Q: The target is the bacterial DNA sulfur modification protein DndE: MIVKQIRLSQKAKERLSRLKSRTGINNWNVLCRWALCYSLKQGTIPANIEFGEESNLEMSWYTFTGENSEIYDSLMIAWCKKMGLETDSKTLAKYFRLNLERGISYLAGTKFITNIDDLLQLVMEG

The starting antibody Fv, numbered sequentially along each chain, is: VH: QVQLVQSGAEVKKPGASVKVSCKASGYTDLIAFVHWVRQAPGQGLEWMGYIVSLVDFTKYAQNFQDRVTMTRDTSISTAYMELSRLRSDDTAVYYCARINVDYKGSLAMAYWGQGTTVTVSS VL: DIVMSQSPSSLSASVGDRVTITCKSSQSVINPSNGKNGLAWYQQKPGKSPKLLIYWASNRASGVPDRFSGSGSGTDFTLTISSLQPEDFATYYCQQTVTWFTFGQGTKLEIK

Co-folded model of the target and the binder:
């Protein structure tokens, strides 16, 4: 378990609302999973930014991962190792959130996403 | 290289359900993007939907939306397709197929199972 | 839905011939996110599963002989076999891979 609770900034919540409208995906956790995967595939370390104001959008780790909790644990550990980062719990939690917020920002900024298949092909291209 | 092995042939009566399995082995990816396609005797290929295991997401073709359920068990690398309320025109070979993540974002069907024959007798 | 139409429905050719099969979509299959042509070609031999030949209209899948090539853009696509071999007897399908993943009706290739 990388974090117990996932909290998103107000900007991330607003961006997810746009993605929900564009893609027709009503589940925040599904959009967040795609956003994380997209950010991790960029091959760069997200900037160490301050997120600003917290939103009321919050979910448990298990709501985020569904049945795949151990896979997401391993994915974050492997990504941190690949990027030359430590794999202690504080580092994992930090870069999980940085990647999640960056992924949401990147997907919301993409003007050509009009359905779920556009998003999938973009994420798979990475 | 990925290999997909499907469950054996099924004979069903109209109104029943069928659940076909698709087990992946060899080198596989974590995304586990699996399409399902069917082919009626002497006919072409018909896309039924896909499941993406890593993100727990499914999309079904509109004409199957109310009858198909796609699931998986990641612990045994197996995807499932269940088709309910069977009728005689559901008689077909059912295929699972996985994408290749190295094909530059393509969702084309790079690896195919051997097919499962489902016969719905009236 | 994007309808995919193949031509011809069937053809016969001799070993060594150059063969072309066409596929036309009812609307553009350019993926709006990346500008690529979302078109795949498959080969299916009797009693066997389909095999991917071409993705993104012109990219050969791994292990596909270089006599197979794909071309075209937007709505009009062609699969070419430059020198037909005996093992190329099969039915060929195009597919759009933008959304809903519809297939053409198939083209049966018979080798004389």
């Amino acid at each position: 378990m990388i974090v117990k609770q996932i909290r998103l900034s107000q900007k991330a919540k607003e961006r997810l609302s746009r993605l929900k409208s564009r893609t027709g995906i009503n589940n925040w956790n599904v959009l967040c999973r795609w956003a994380l995967c997209y950010s991790l595939k960029q091959g760069t370390i997200p900037a160490n930014i301050e997120f600003g104001e917290e939103s009321n959008l919050e979910m448990s780790w298990y709501t985020f991962t569904g049945e795949n909790s151990e896979i997401y644990d391993s994915l974050m550990i492997a990504w941190c190792k690949k990027m030359g980062l430590e794999t202690d719990s504080k580092t994992l939690a930090k870069y999980f959130r940085l990647n999640l917020e960056r992924g949401i920002s990147y997907l919301a900024g993409t003007k050509f996403i009009t359905n779920i298949d556009d998003l999938l092909q973009l994420v798979m291209e990475g | 290289q990925v290999q997909l092995v499907q469950s054996g042939a099924e004979v069903k009566k109209p109104g029943a359900s069928v659940k076909v399995s698709c087990k992946a082995s060899g080198y596989t990816d974590l995304i586990a993007f699996v399409h399902w396609v069917r082919q009626a005797p002497g006919q072409g290929l018909e896309w039924m939907g896909y499941i993406v295991s890593l993100v727990d997401f499914t999309k079904y073709a509109q004409n199957f939306q109310d009858r198909v359920t796609m699931t998986r068990d990641t612990s045994i690398s197996t995807a499932y397709m269940e088709l309910s309320r069977l009728r005689s025109d559901d008689t077909a070979v059912y295929y699972c197929a996985r994408i290749n993540v190295d094909y530059k974002g393509s969702l084309a069907m790079a690896y195919w199972g051997q097919g499962t024959t489902v016969t719905v007798s009236s | 839905d994007i309808v995919m139409s193949q031509s011809p429905s069937s053809l016969s050719a001799s070993v060594g011939d150059r063969v072309t099969i066409t596929c036309k979509s009812s609307q553009s299959v350019i993926n709006p996110s990346n500008g690529k042509n979302g078109l795949a070609w498959y080969q299916q031999k009797p009693g066997k599963s389909p095999k991917l030949l071409i993705y993104w209209a012109s990219n050969r899948a791994s292990g596909v002989p270089d006599r197979f090539s794909g071309s075209g853009s937007g709505t009009d696509f062609t699969l070419t076999i430059s020198s037909l071999q005996p093992e190329d007897f099969a039915t060929y399908y195009c597919q759009q891979t933008v959304t809903w993943f519809t297939f053409g009706q198939g083209t049966k290739l018979e080798i004389k």

A: All structures and binding outcomes here are computed by a model, not measured.

Q: What does heavy-chain valine 55 to arginine do?

A: Val55 rests against target Arg33 and Trp34, and its backbone hydrogen-bonds to that arginine. With the edit, computed binding goes down. The variant has no reliable pose, but a long, positive side chain probably fits poorly beside another arginine.

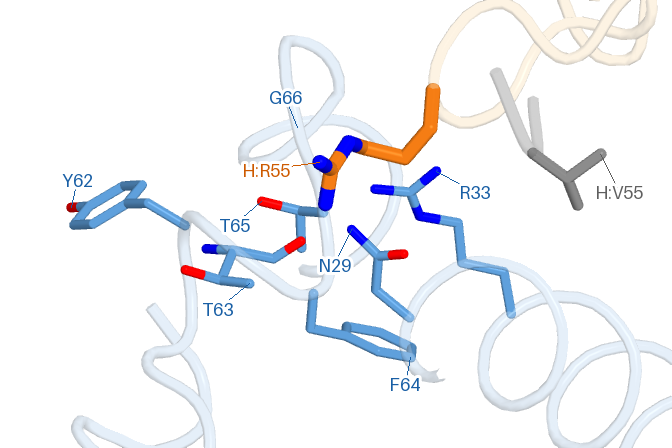
Heavy-chain valine 55 to arginine, overlaid on the earlier pose, with the old side chain gray, the new one orange and target residues, including Arg33 and Thr65, blue. Dashes in these pictures mark polar contacts in a single prediction; the text counts only contacts that most of the models share.

Q: And light-chain threonine 97 to serine?

A: Thr97 hydrogen-bonds through its backbone to target Gln121. The predicted effect is negative. The complex is not confidently modelled, and since serine has the same backbone, that contact doesn't explain the result.

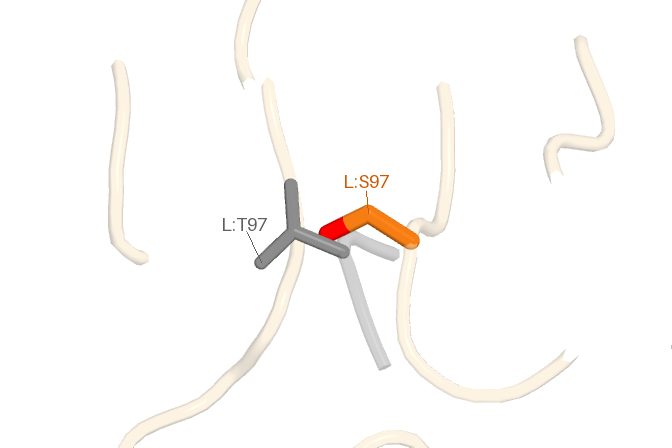
Light-chain threonine 97 to serine, with no target residue near enough to draw.

Q: What about light-chain threonine 99 to isoleucine?

A: Thr99 touches target Asp117 and hydrogen-bonds to it. Computed binding goes down, and the pose becomes uncertain. Isoleucine has no hydroxyl, so it likely leaves the charged aspartate short of a polar partner.

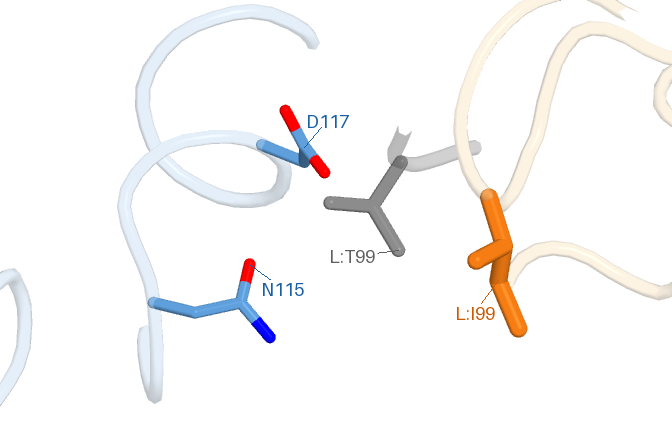
Light-chain threonine 99 to isoleucine, with target Asn115 and Asp117.

Q: Suppose heavy-chain phenylalanine 33 to valine comes with heavy-chain leucine 107 to aspartate?

A: Both original residues lie against target Leu120, and Leu107 also meets target Gln121. Together the edits have a negative predicted effect, with no dependable pose. Shrinking one side chain and charging the other may spoil a hydrophobic patch, though their shares can't be separated.

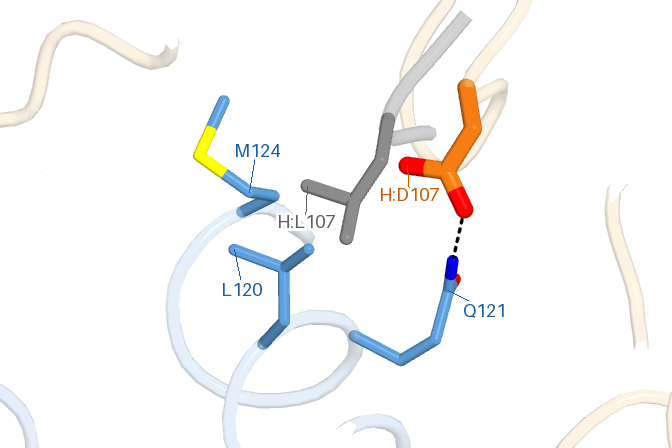
Heavy-chain leucine 107 to aspartate, with target Leu120, Gln121 and Met124.

Q: How about heavy-chain leucine 54 to asparagine plus heavy-chain phenylalanine 57 to tyrosine?

A: Leu54 contacts target Cys37 and Tyr72, and its backbone hydrogen-bonds to target Asn68 and Tyr72. Phe57 touches target Val30 and Ile116. Computed binding goes down for the pair, and the antibody's placement is unclear. Both edits bring polar groups to largely nonpolar contacts, so either could be responsible.

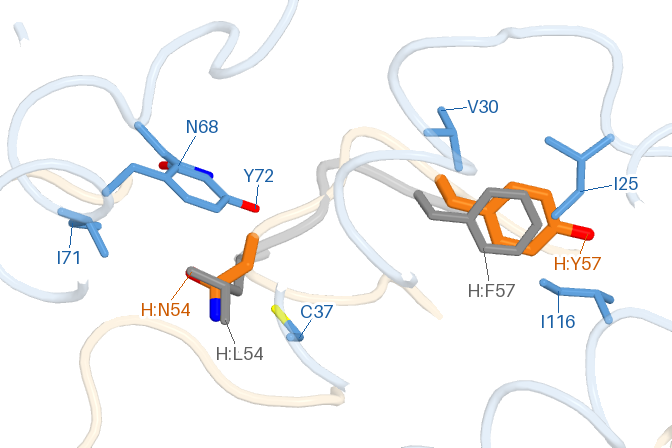
Heavy-chain leucine 54 to asparagine and phenylalanine 57 to tyrosine, overlaid on the earlier pose, with target Val30, Cys37, Tyr72 and Ile116.

Q: What does heavy-chain leucine 54 to histidine do alone?

A: This replaces the same leucine beside target Cys37 and Tyr72, and the predicted effect is negative. No trustworthy pose emerges, but a flat, polar ring may be a poor substitute for branched hydrocarbon.

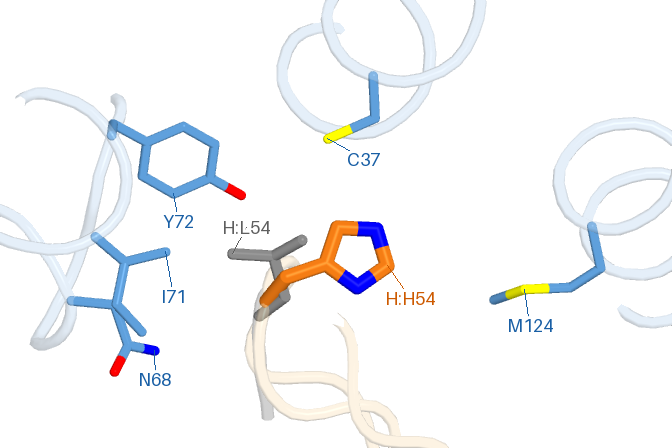
Heavy-chain leucine 54 to histidine, with target Cys37, Asn68 and Tyr72.

Q: And heavy-chain leucine 54 to alanine?

A: When the side chain facing target Cys37 and Tyr72 is cut to a methyl, computed binding goes down. The new contacts are uncertain. Alanine is still nonpolar, which suggests that size matters here too.

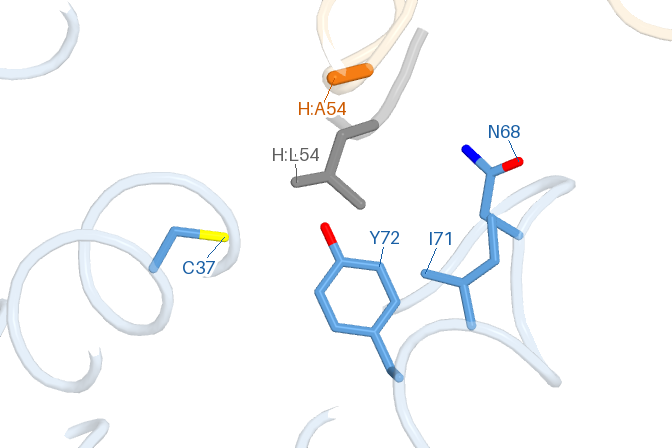
Heavy-chain leucine 54 to alanine, with target Cys37, Ile71 and Tyr72.

Q: What happens with heavy-chain isoleucine 99 to asparagine?

A: Ile99 leans on target Met124. The edit's predicted effect is negative, so the start remains the working design. There is no reliable pose, but an amide presumably suits methionine's greasy side chain less well.

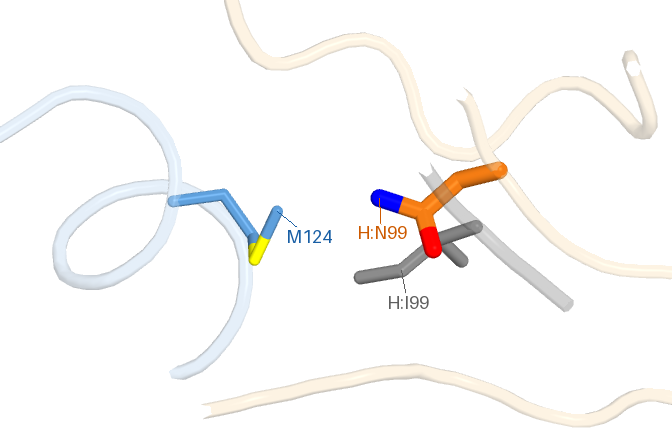
Heavy-chain isoleucine 99 to asparagine, with target Met124.

Q: What about light-chain asparagine 31 to valine?

A: Asn31 hydrogen-bonds to target Gln121. Computed binding goes up sharply, and this variant becomes the working design. Valine packs against that glutamine, which gains a hydrogen bond to the backbone of heavy-chain Gly105 and loses those to light-chain Thr97 and Val98. Heavy-chain Phe57 now also reaches target Ile25 and Trp34, while light-chain Lys36 loses its salt bridge to target Glu125. Trading a polar contact for packing may let the whole interface settle differently.

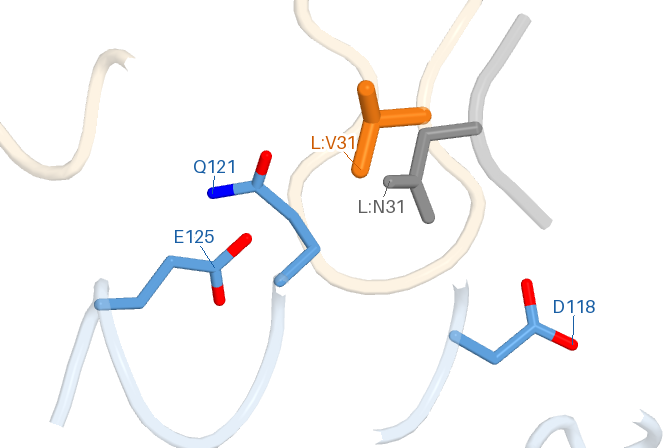
Light-chain asparagine 31 to valine, with target Asp118, Gln121 and Glu125.

Q: From there, what does light-chain serine 33 to valine do?

A: Ser33 touches target Phe112 and hydrogen-bonds to target Glu125. Computed binding is about level, so serine stays. Valine gives up the bond but contacts target Phe112, Gln121 and Leu122. Meanwhile, heavy-chain Phe57 and Lys59 lose touch with target Val30 and Ile116, respectively. The gains and losses plausibly cancel.

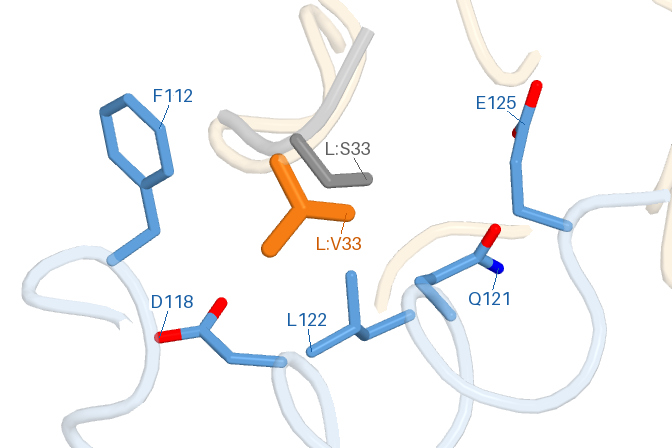
Light-chain serine 33 to valine, with target Phe112, Gln121, Leu122 and Glu125.

Q: And heavy-chain leucine 54 to tryptophan?

A: Leu54 still sits against target Cys37 and Tyr72. Here the predicted effect is negative. Tryptophan meets target Trp34, Cys37 and Val123, but loses the packing with Tyr72 and the backbone bond to Asn68. Heavy-chain Ile31 parts from target Met124, and heavy-chain Asp56 ends up near the like-charged target Glu67. The bulky ring probably displaces its neighbours.

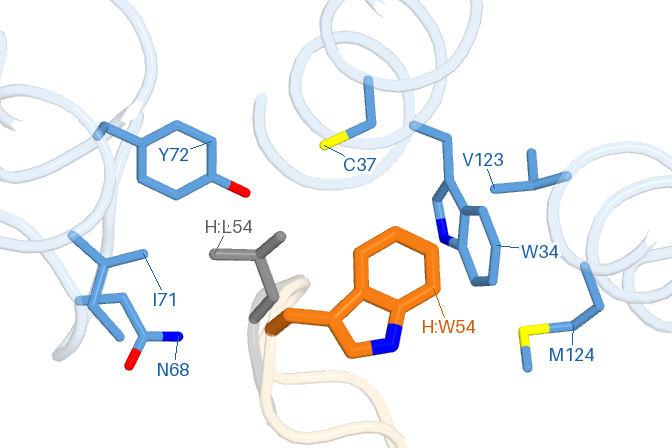
Heavy-chain leucine 54 to tryptophan, with target Trp34, Cys37, Tyr72 and Val123.

Q: How does light-chain tryptophan 56 to serine fare?

A: Trp56 lies against target Gln121. Without it, computed binding goes down steeply. Serine makes no lasting target contact, and the glutamine's hydrogen bonding shifts from heavy-chain Gly105 back to light-chain Thr97 and Val98. The broad ring may hold that glutamine in place.

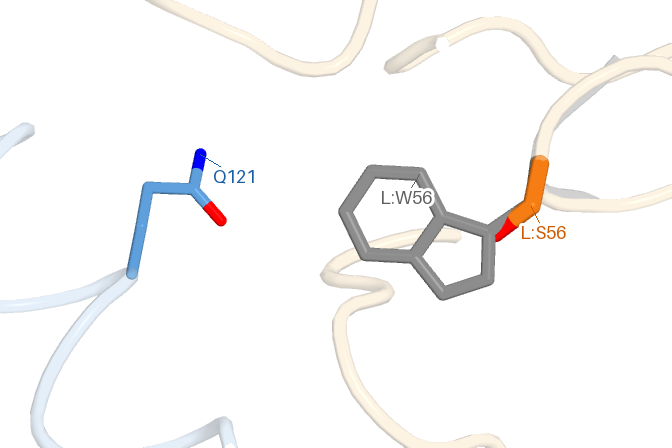
Light-chain tryptophan 56 to serine, with target Gln121.

Q: What about heavy-chain phenylalanine 57 to leucine?

A: Phe57 spans target Ile25, Val30, Trp34 and Ile116. The predicted effect is strongly negative. Of these, leucine keeps only Trp34 and Ile116. Heavy-chain Val52 also leaves target Trp34, and heavy-chain Gly105 and light-chain Trp56 let go of target Gln121. This patch seems to need the ring's reach as well as its hydrophobicity.

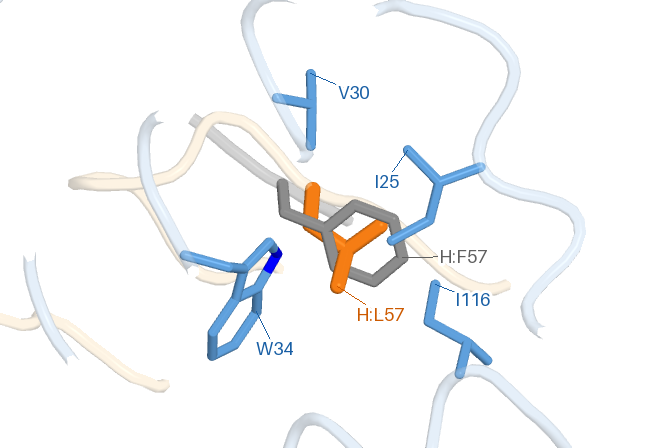
Heavy-chain phenylalanine 57 to leucine, with target Ile25, Val30, Trp34 and Ile116.

Q: And heavy-chain aspartate 56 to glutamine?

A: Asp56 only grazes target Arg33. Computed binding goes up, and the edit joins the working design. Glutamine rests against that arginine and hydrogen-bonds to the backbone of target Thr65 and Glu67. It likely helps because it is longer, can donate hydrogen bonds and brings no negative charge near the glutamate.

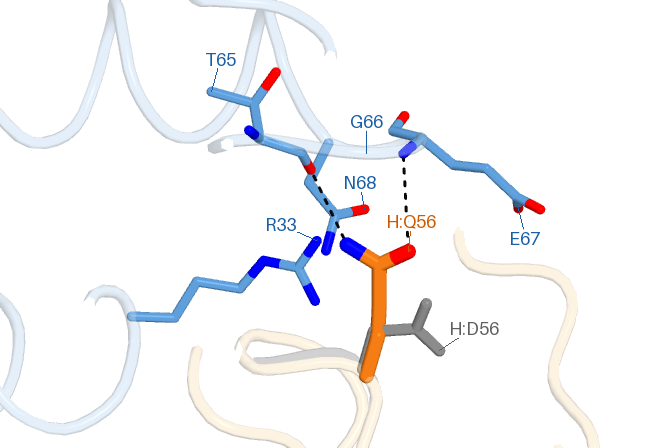
Heavy-chain aspartate 56 to glutamine, with target Arg33, Thr65 and Glu67.

Q: What happens with heavy-chain valine 55 to leucine?

A: Val55 contacts target Arg33 and Trp34. Computed binding goes down by a wide margin, although leucine keeps those contacts. Elsewhere, heavy-chain Val52 loses target Trp34, and target Asp117 loses its hydrogen bond with heavy-chain Tyr50 and its packing with heavy-chain Lys59. Extra bulk may shift the loop, consistent with the arginine variant, but the contacts don't explain so large a drop.

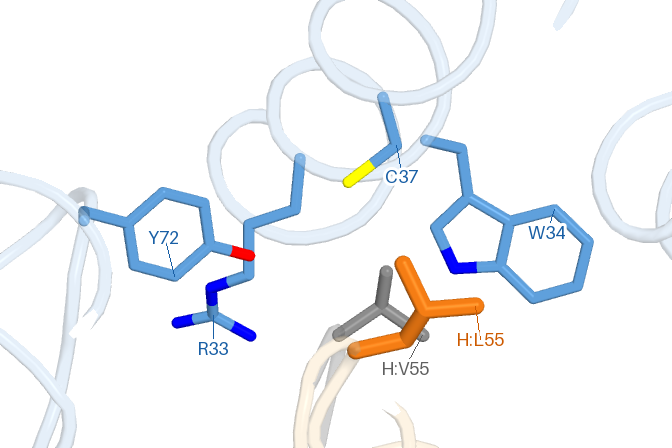
Heavy-chain valine 55 to leucine, with target Arg33 and Trp34.

Q: How about heavy-chain valine 52 to isoleucine?

A: Val52 touches target Trp34. The predicted effect is roughly neutral, and valine is kept. Isoleucine meets the same ring, so there appears to be room for it. Heavy-chain Tyr50 and Lys59 lose contacts around target Asp117, perhaps offset by renewed backbone bonds from light-chain Thr97 and Val98 to target Gln121.

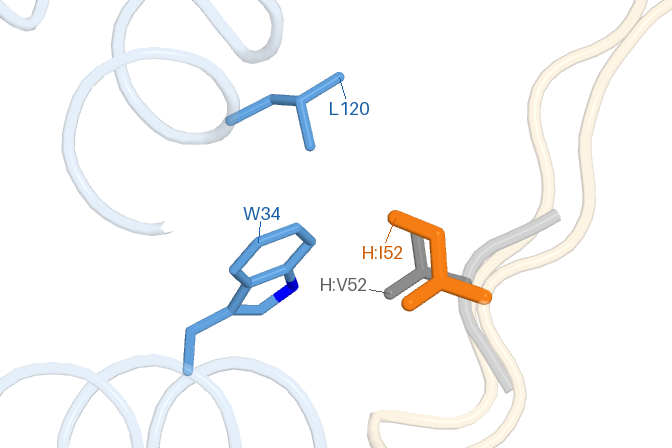
Heavy-chain valine 52 to isoleucine, with target Trp34 and Leu120.

Q: What about heavy-chain isoleucine 31 to leucine with light-chain tryptophan 100 to asparagine?

A: Ile31 contacts target Lys41 and Met124, while Trp100 just brushes target Asp117. The predicted effect is positive, and both edits enter the working design. Leu31 nestles against target Cys37, Val123 and Met124, and neighbouring heavy-chain Leu30 gains target Lys41 and Leu75. Asn100 has no stable target contact, and heavy-chain Tyr50 and Lys59 again lose contacts around target Asp117. Broader hydrophobic packing could explain the gain, but neither edit is tested alone.

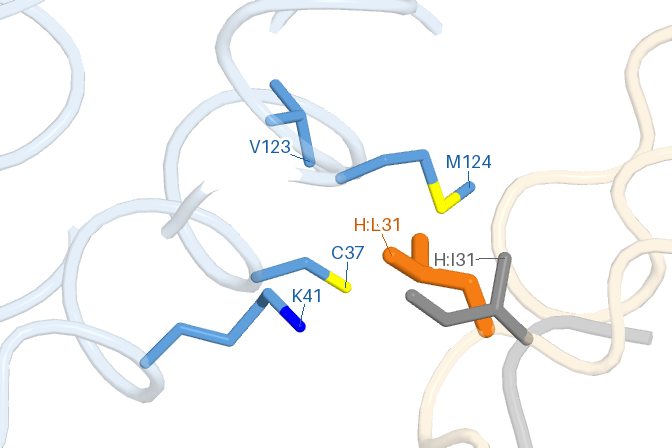
Heavy-chain isoleucine 31 to leucine, with target Cys37, Lys41, Val123 and Met124.

Q: Which design ranks highest overall?

A: The one combining light-chain Val31 and Asn100 with heavy-chain Leu31 and Gln56. Its computed binding is far above the start's, and its interface is confidently modelled. Its sequence is: VH: QVQLVQSGAEVKKPGASVKVSCKASGYTDLLAFVHWVRQAPGQGLEWMGYIVSLVQFTKYAQNFQDRVTMTRDTSISTAYMELSRLRSDDTAVYYCARINVDYKGSLAMAYWGQGTTVTVSS VL: DIVMSQSPSSLSASVGDRVTITCKSSQSVIVPSNGKNGLAWYQQKPGKSPKLLIYWASNRASGVPDRFSGSGSGTDFTLTISSLQPEDFATYYCQQTVTNFTFGQGTKLEIK

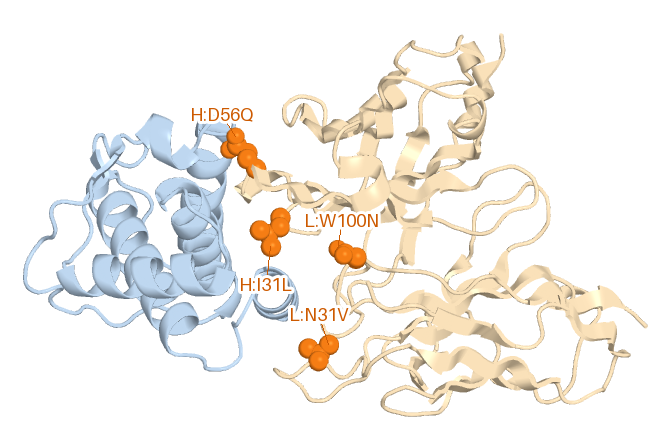
The final complex, with the target pale blue, the binder pale orange and side chains that differ from the start as orange spheres.

Q: What does this target want from a binder?

A: The predictions favor closely sized hydrophobic side chains on the heavy chain: Leu54 against target Cys37 and Tyr72, compact Val55 against target Arg33 and Trp34, and aromatic Phe57 across target Ile25, Trp34 and Ile116. Heavy-chain Leu31, Phe33 and Leu107 cover the target patch around Leu120 and Met124.

At target Gln121, they favor packing by light-chain Val31 and Trp56. Polar side chains suit places with a specific partner: heavy-chain Gln56 at the backbone of target Thr65 and Glu67, and light-chain Thr99 at target Asp117.

They argue against putting polar or charged groups into the hydrophobic contacts, resizing heavy-chain Leu54, enlarging heavy-chain Val55, or giving up the rings of heavy-chain Phe57 and light-chain Trp56.